Tuning a nanobody against a spore cortex-lytic protein

The target is a spore cortex-lytic protein from Oscillospiraceae: MAATGTILTRVFTSRAQIPVAGATVAFTQRSTEGRHTLLALRVTDANGRTQPVRVGTPDPSASESSGTAEPFAVCDIWVESPGYELLVVENVQIFPNTQTLQELELIPLPEQSATLLPEDPVNVPPQNL

The starting binder is this nanobody, numbered sequentially along its chain: QVQLVETGGGLVQTGGSLRLSCKASGRTDSIHIMGWFRQAPGKERDFVAKIFWDVGDTTYADSVKGRFTISRDNASNMVYLLMNNLKPEDTAVYYCAAMVDFKFLSLRPSNADYWGQGTQVTVSS

All structures here are predicted, and every outcome comes from a computed assessment of the interface, not from a measurement.

What does the mutation F102L do in the binder's CDR3 loop? F102 rests against target A26, T28, H36, L38 and W78. The leucine version ranks better and becomes the baseline. The binder shifts, and L102 packs against target W78 alone. The smaller side chain may let the loop settle more comfortably, even though it touches less of the target.

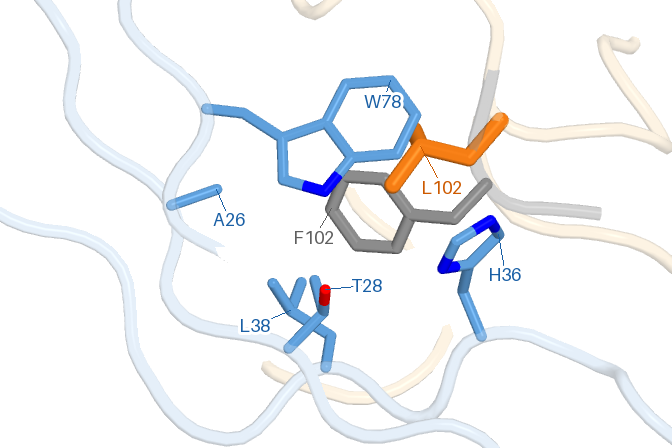
F102L beside target A26, T28, H36, L38 and W78, with the old side chain gray, the new one orange and the target's residues blue. Here and below, any dashes link polar atoms that lie close in one sampled model; the discussion ignores those that don't recur across predictions.

How does F104Y fare, a little further along the loop? F104 lies against target E80 and L86. The ranking hardly moves, so phenylalanine stays for this round. In a shifted pose, Y104 keeps the L86 contact but not the one with E80, and its added hydroxyl appears to bring no advantage.

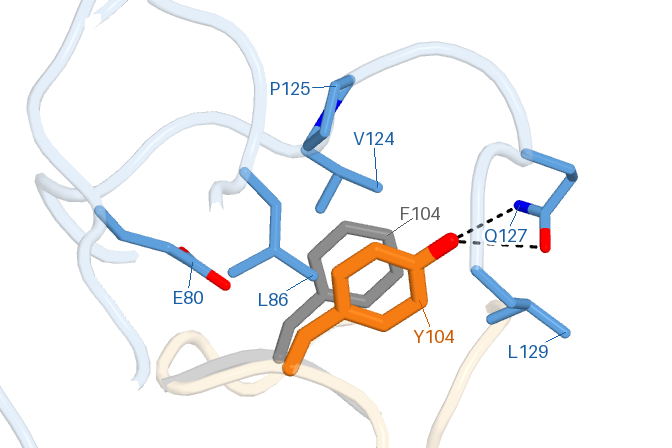
F104Y with target E80, L86, V124, P125, Q127 and L129.

What about F104G, which removes the ring that meets target E80 and L86? The predicted effect is positive, and G104 joins the baseline. Glycine only grazes target W78, E80 and L86, and as the binder moves, its F47 loses contact with target P121. Lost contacts don't explain a gain, but the loop may benefit from glycine's small size or backbone freedom.

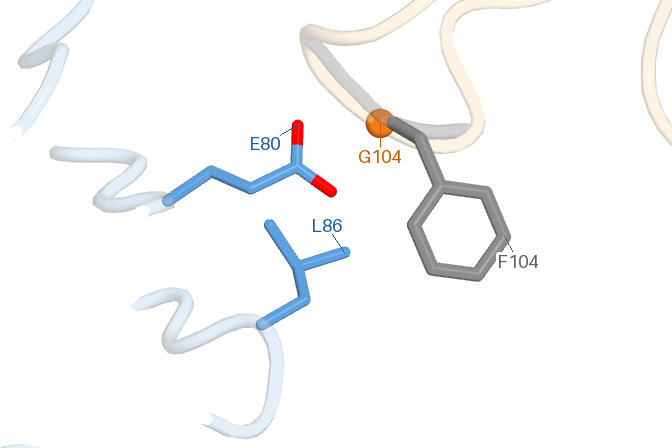
F104G with target E80 and L86.

Does V55I make a difference in CDR2? V55 sits against target L38 and L41. The variant ranks about the same, and valine is kept. The pose adjusts and I55 reaches target A40 as well as both leucines, which suggests that valine already supplies the useful hydrophobic contact here.

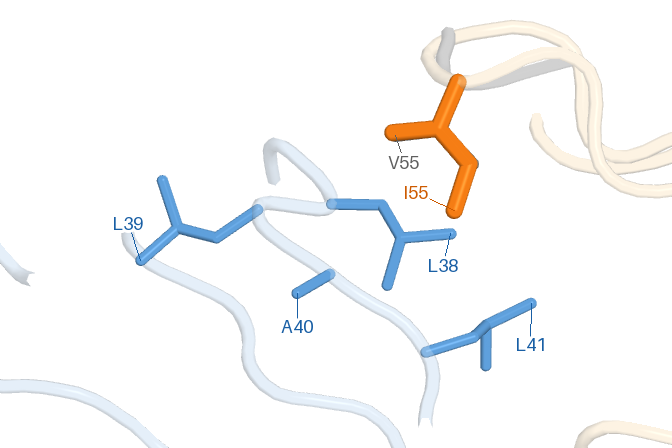
V55I with target L38, L39, A40 and L41, the old binder overlaid on the new pose.

What comes of adding a negative charge to CDR3 with S110E? S110 has no consistent contact with the target. The predicted effect is neutral, leaving the baseline as it is. Although the pose changes, E110 finds no lasting partner either, which probably explains why the charge matters so little.

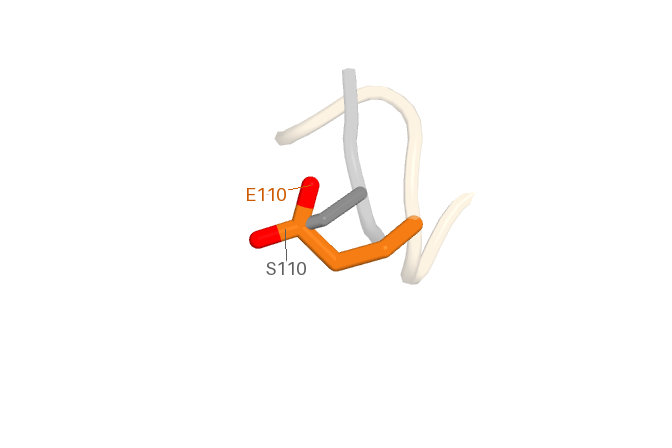
S110E, with no target residue near enough to draw.

How do H32N, L105T and R108Y work together? Binder H32 hydrogen-bonds to the backbone of target H36, and binder R108 forms a salt bridge with target E80. Binder L105 nestles against target T24, A26, W78 and E80, with a backbone hydrogen bond to E80. The combination ranks far worse and is dropped.

N32 preserves its hydrogen bond. T105 keeps the backbone bond and adds another hydrogen bond to E80, but packs against only T24. Y108 trades the salt bridge for contact with target V124 and P125, and the shift pulls binder V55 off target L41. Losing leucine's hydrophobic packing is a plausible cause, though this round doesn't isolate it.

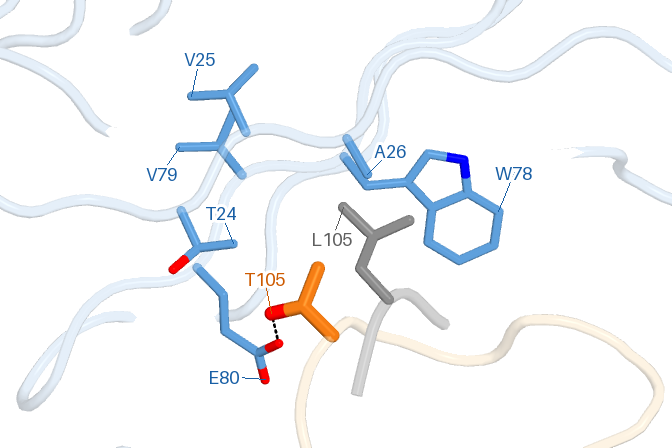
L105T with target T24, V25, A26, W78, V79 and E80.

What happens with G104P? The glycine makes only glancing contact with target W78, E80 and L86. The predicted effect is strongly negative, so G104 remains. The variant cannot be placed reliably on the target, leaving no new contacts to inspect. Proline restricts the backbone and may rule out a loop shape that glycine allows.

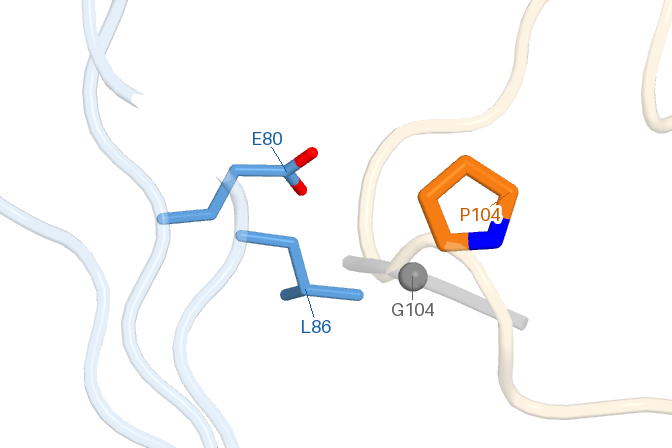
G104P overlaid on the earlier design's pose, with target E80 and L86.

Where do V55L, D57K and G104N take the design? Binder V55 contacts target L38 and L41, binder D57 also leans on L41, and G104 brushes target W78, E80 and L86. This variant ranks far worse, and none of its mutations is kept. No trustworthy pose emerges. The larger side chain at 55, the reversed charge at 57 and the loss of glycine could each contribute.

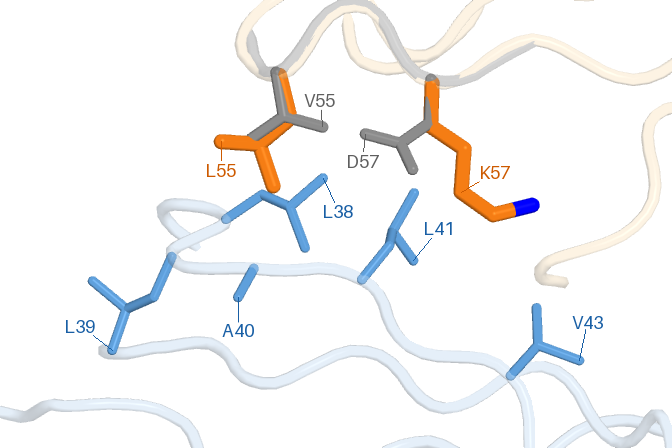
V55L and D57K overlaid on the earlier design's pose, with target L38, L39, A40, L41 and V43.

What is the effect of the aromatic mutations H32F, K103Y and G104Y? Binder H32 bonds to the backbone of target H36, while K103 and G104 skim target W78 and L86, and G104 also target E80. The set ranks worse, and the baseline holds. In the new pose, F32 gives up the hydrogen bond and lies against target L38, Y103 still makes only light contact, and Y104 presses on E80 and L86. A cost for the ring at 104 would fit the earlier rounds, but the other mutations may share the blame.

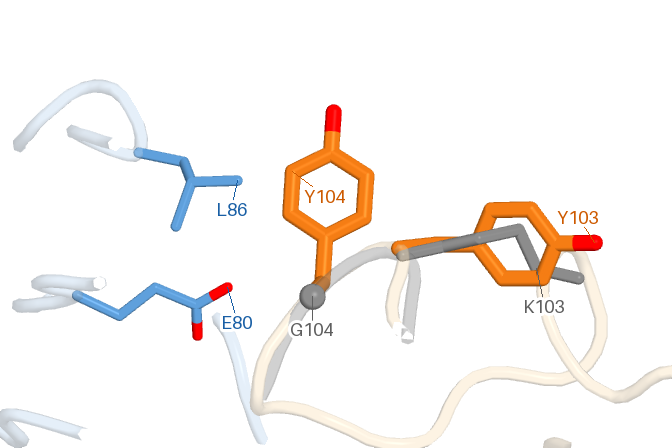
G104Y and K103Y with target E80 and L86, the old binder overlaid on the new pose.

How does the design respond to R108N alone? Binder R108 pairs its positive charge with target E80. The ranking is essentially unchanged, and arginine stays. The binder repositions, and N108 has no regular contact with the target. The salt bridge therefore seems dispensable here, so its loss alone is unlikely to explain the earlier drop with H32N, L105T and R108Y.

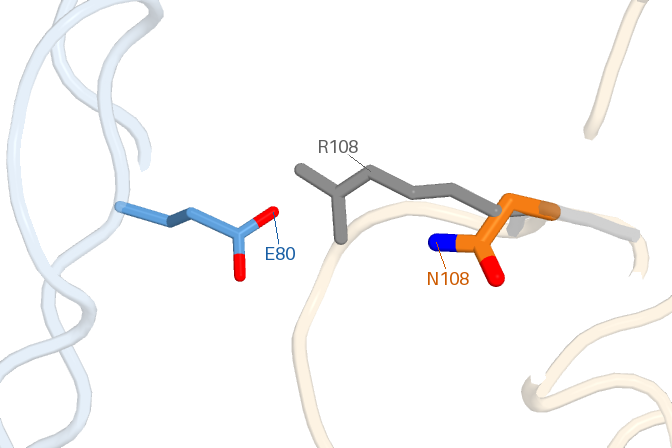
R108N with target E80.

What does F52M do in CDR2? The ring of F52 lies across target L38 and L41. Here the predicted effect is negative, and phenylalanine is retained. M52 touches the same leucines, but the pose moves and binder V55 loses its contact with L41. A flat, rigid ring may support this hydrophobic patch better than a flexible methionine does.

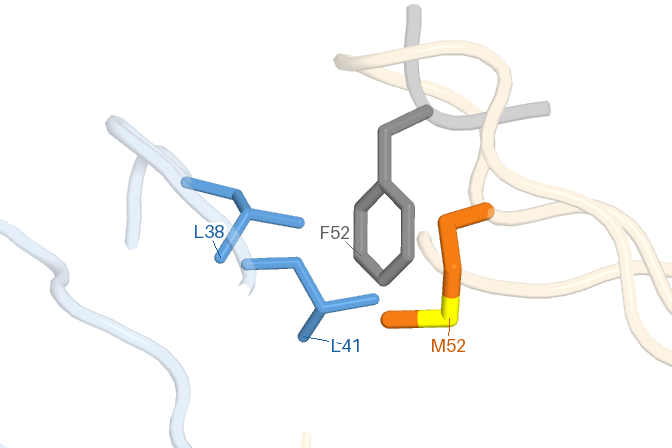
F52M with target L38 and L41.

What follows from combining V55F, L102T and L105N? In the baseline, V55 meets target L38 and L41, and L102 now meets target H36 and W78. L105 contacts target T24, A26, W78 and E80, and its backbone bonds to E80. The result ranks far worse and is set aside, with no dependable pose to examine. Making both leucines polar probably undermines the packing around W78, although the bulk of F55 could also matter.

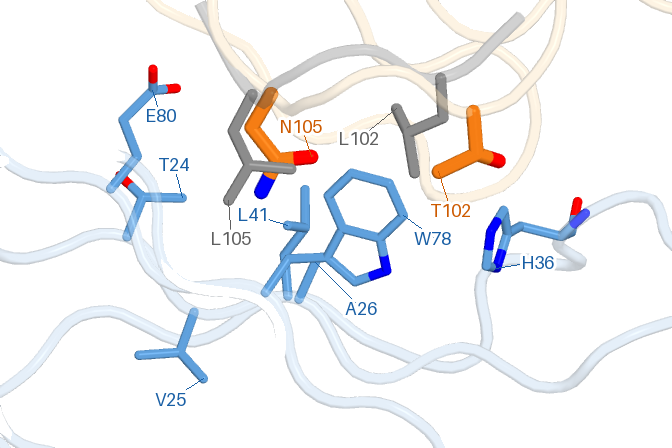
L105N and L102T overlaid on the earlier design's pose, with target T24, V25, A26, H36, L41, W78 and E80.

How does H32S play out in CDR1? Binder H32 makes a hydrogen bond to the backbone of target H36. Serine ranks better and is carried forward. S32 has no persistent target contact itself, but the binder moves into a pose where its D54 packs against target L38 and bonds to that residue's backbone, while its D101 bonds to the backbone of H36. The smaller residue may make room for these aspartates to reach the target strand.

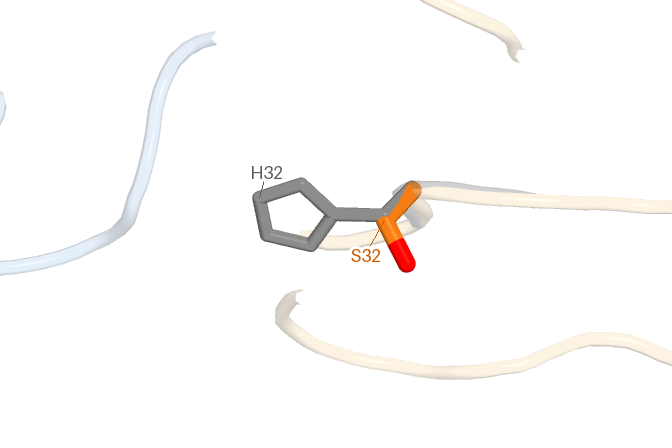
H32S, with the old binder overlaid on the new pose and no target residue near enough to draw.

What does S110E do on this new baseline? Binder S110 still lacks a stable partner on the target. Once again the ranking stays level, and serine is kept. The pose shifts without giving E110 a steady contact, consistent with a position outside the working interface.

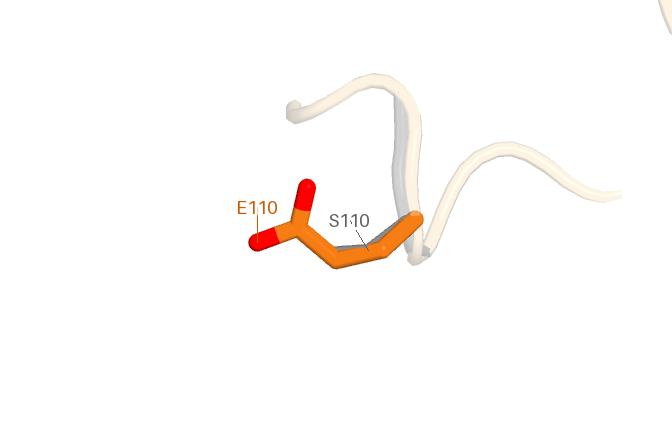
S110E, with the old binder overlaid on the new pose and no target residue within drawing range.

How do D54E, D101E and G104F fare as a group? D54 contacts target L38 and bonds to its backbone, D101 bonds to the backbone of target H36, and G104 lightly touches target W78, E80 and L86. Their predicted effect is negative, so the baseline stands. As the pose changes, E54 keeps its hydrogen bond but loses the packing, E101 has no consistent partner, and F104 rests on L86. The longer acids may fit the strand less neatly in this pose, or the ring at 104 may undo glycine's benefit.

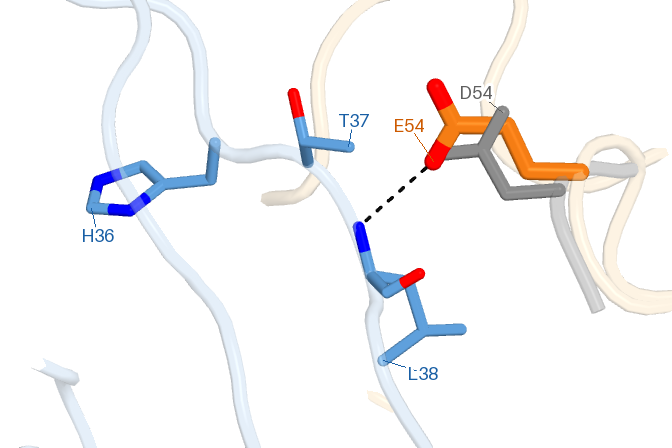
D54E with target H36, T37 and L38.

What about F52L, S106I and D113Y? Binder F52 covers target L38 and L41, S106 hydrogen-bonds to target E80 through both backbone and side chain, and binder D113 just reaches target Q127. Together they rank far worse and are discarded. The prediction gives no reliable pose. Losing the ring at 52 may hurt, as it seems to with methionine, but the branched isoleucine at 106 and the new tyrosine cannot be cleared.

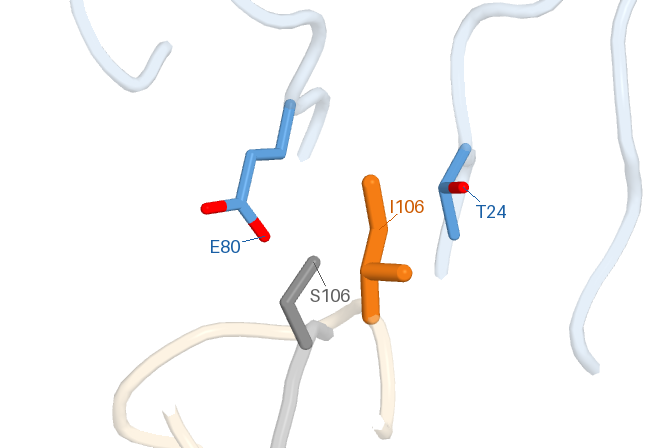
S106I with target T24 and E80.

What changes with S30M, D54G and D101I? Binder S30 sits against target R35. D54 and D101 bond to the backbones of target L38 and H36 respectively, and D54 also packs against L38. The predicted effect is large and negative, and the baseline is unchanged. In the shifted pose, M30 only brushes R35, and neither G54 nor I101 holds a target contact. Letting go of this strand in several places is the likely cause, though no single mutation can be singled out.

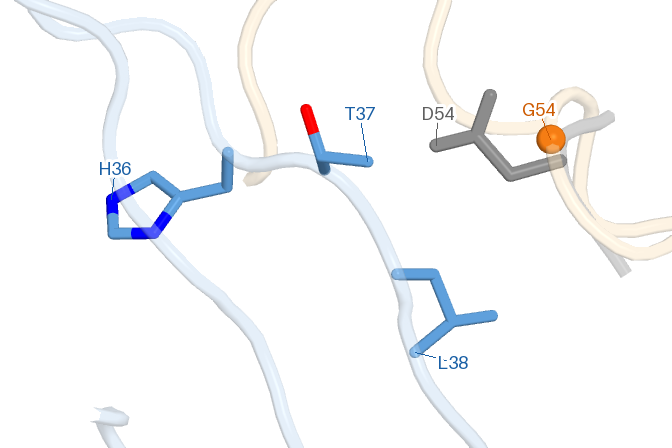
D54G with target H36, T37 and L38.

How does the combination of D29P, D101E and S106F turn out? Binder D29 forms a salt bridge with target R35, D101 bonds to the backbone of target H36, and S106 hydrogen-bonds to target E80. This variant ranks better, and all three mutations enter the baseline.

With the pose shifted, P29 has no lasting target contact, and E101 takes over the salt bridge to R35. F106 exchanges serine's hydrogen bonds for packing against target E80, S81 and P82, while binder L105 gains target V25. The broader packing and the relocated charge pair may both help, but their contributions can't be separated. D101E also appears in an earlier set that ranks worse, so it is not clearly a gain by itself.

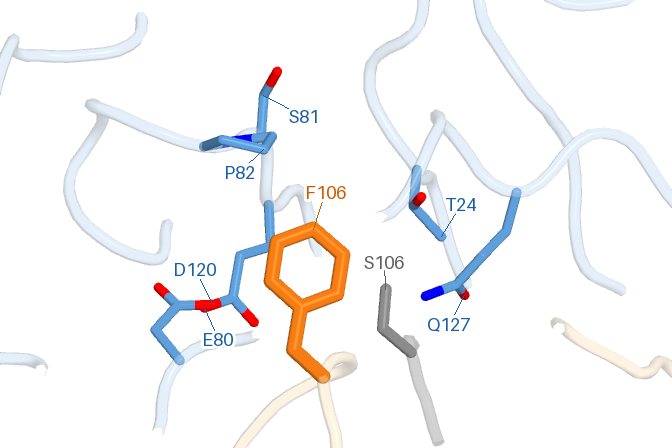
S106F with target T24, E80, S81, P82, D120 and Q127.

The best design overall carries D29P, H32S, D101E, F102L, G104 in place of F104, and S106F. It ranks far better than the start and has a confidently predicted interface. Its sequence is: QVQLVETGGGLVQTGGSLRLSCKASGRTPSISIMGWFRQAPGKERDFVAKIFWDVGDTTYADSVKGRFTISRDNASNMVYLLMNNLKPEDTAVYYCAAMVELKGLFLRPSNADYWGQGTQVTVSS

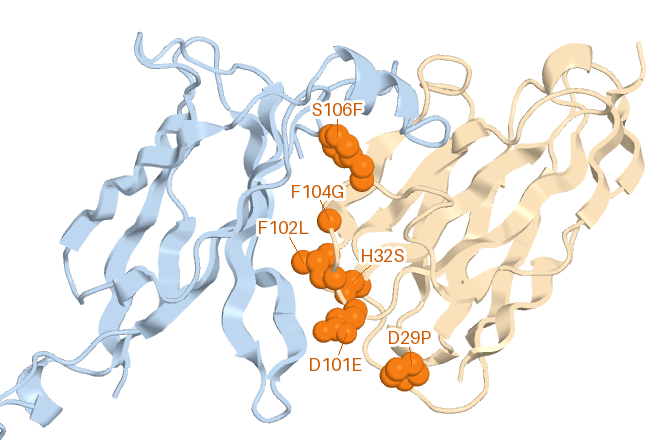
The whole final complex, with the target pale blue, the binder pale orange and the side chains that differ from the start as orange spheres.

So what does this target want from a binder? The predictions favor hydrophobic cover over two patches on its strands. At target L38 and L41, binder F52 does better as an aromatic ring than as methionine, with V55 and D57 packing alongside. Around target W78, the favored design has leucines at binder positions 102 and 105, with L105 also reaching target T24, V25, A26, V79 and E80. Next to it, the ring of binder F106 extends the contact to target S81 and P82.

The predictions also favor acidic side chains facing the target strand from R35 to L38, where binder D54 bonds to the backbone and binder E101 pairs with R35. The evidence for positions 54, 101, 105 and 106 comes only from combined mutations, whereas single mutations support a small serine at 32 and glycine at 104. Binder R108 ends up bridging to target E80 and D120, with binder P109 against target E119, although replacing the arginine on an earlier baseline makes little difference.

The changes to avoid, as far as the predictions go, are proline or an aromatic ring at 104, loss of the ring at 52, and combinations that make L105 polar or strip the acids from 54 and 101. Isoleucine at 55 and a negative charge at 110 bring no predicted benefit. Touching more of the target is not always favored, since at 32, 102 and 104 a smaller side chain ranks better while contacting less.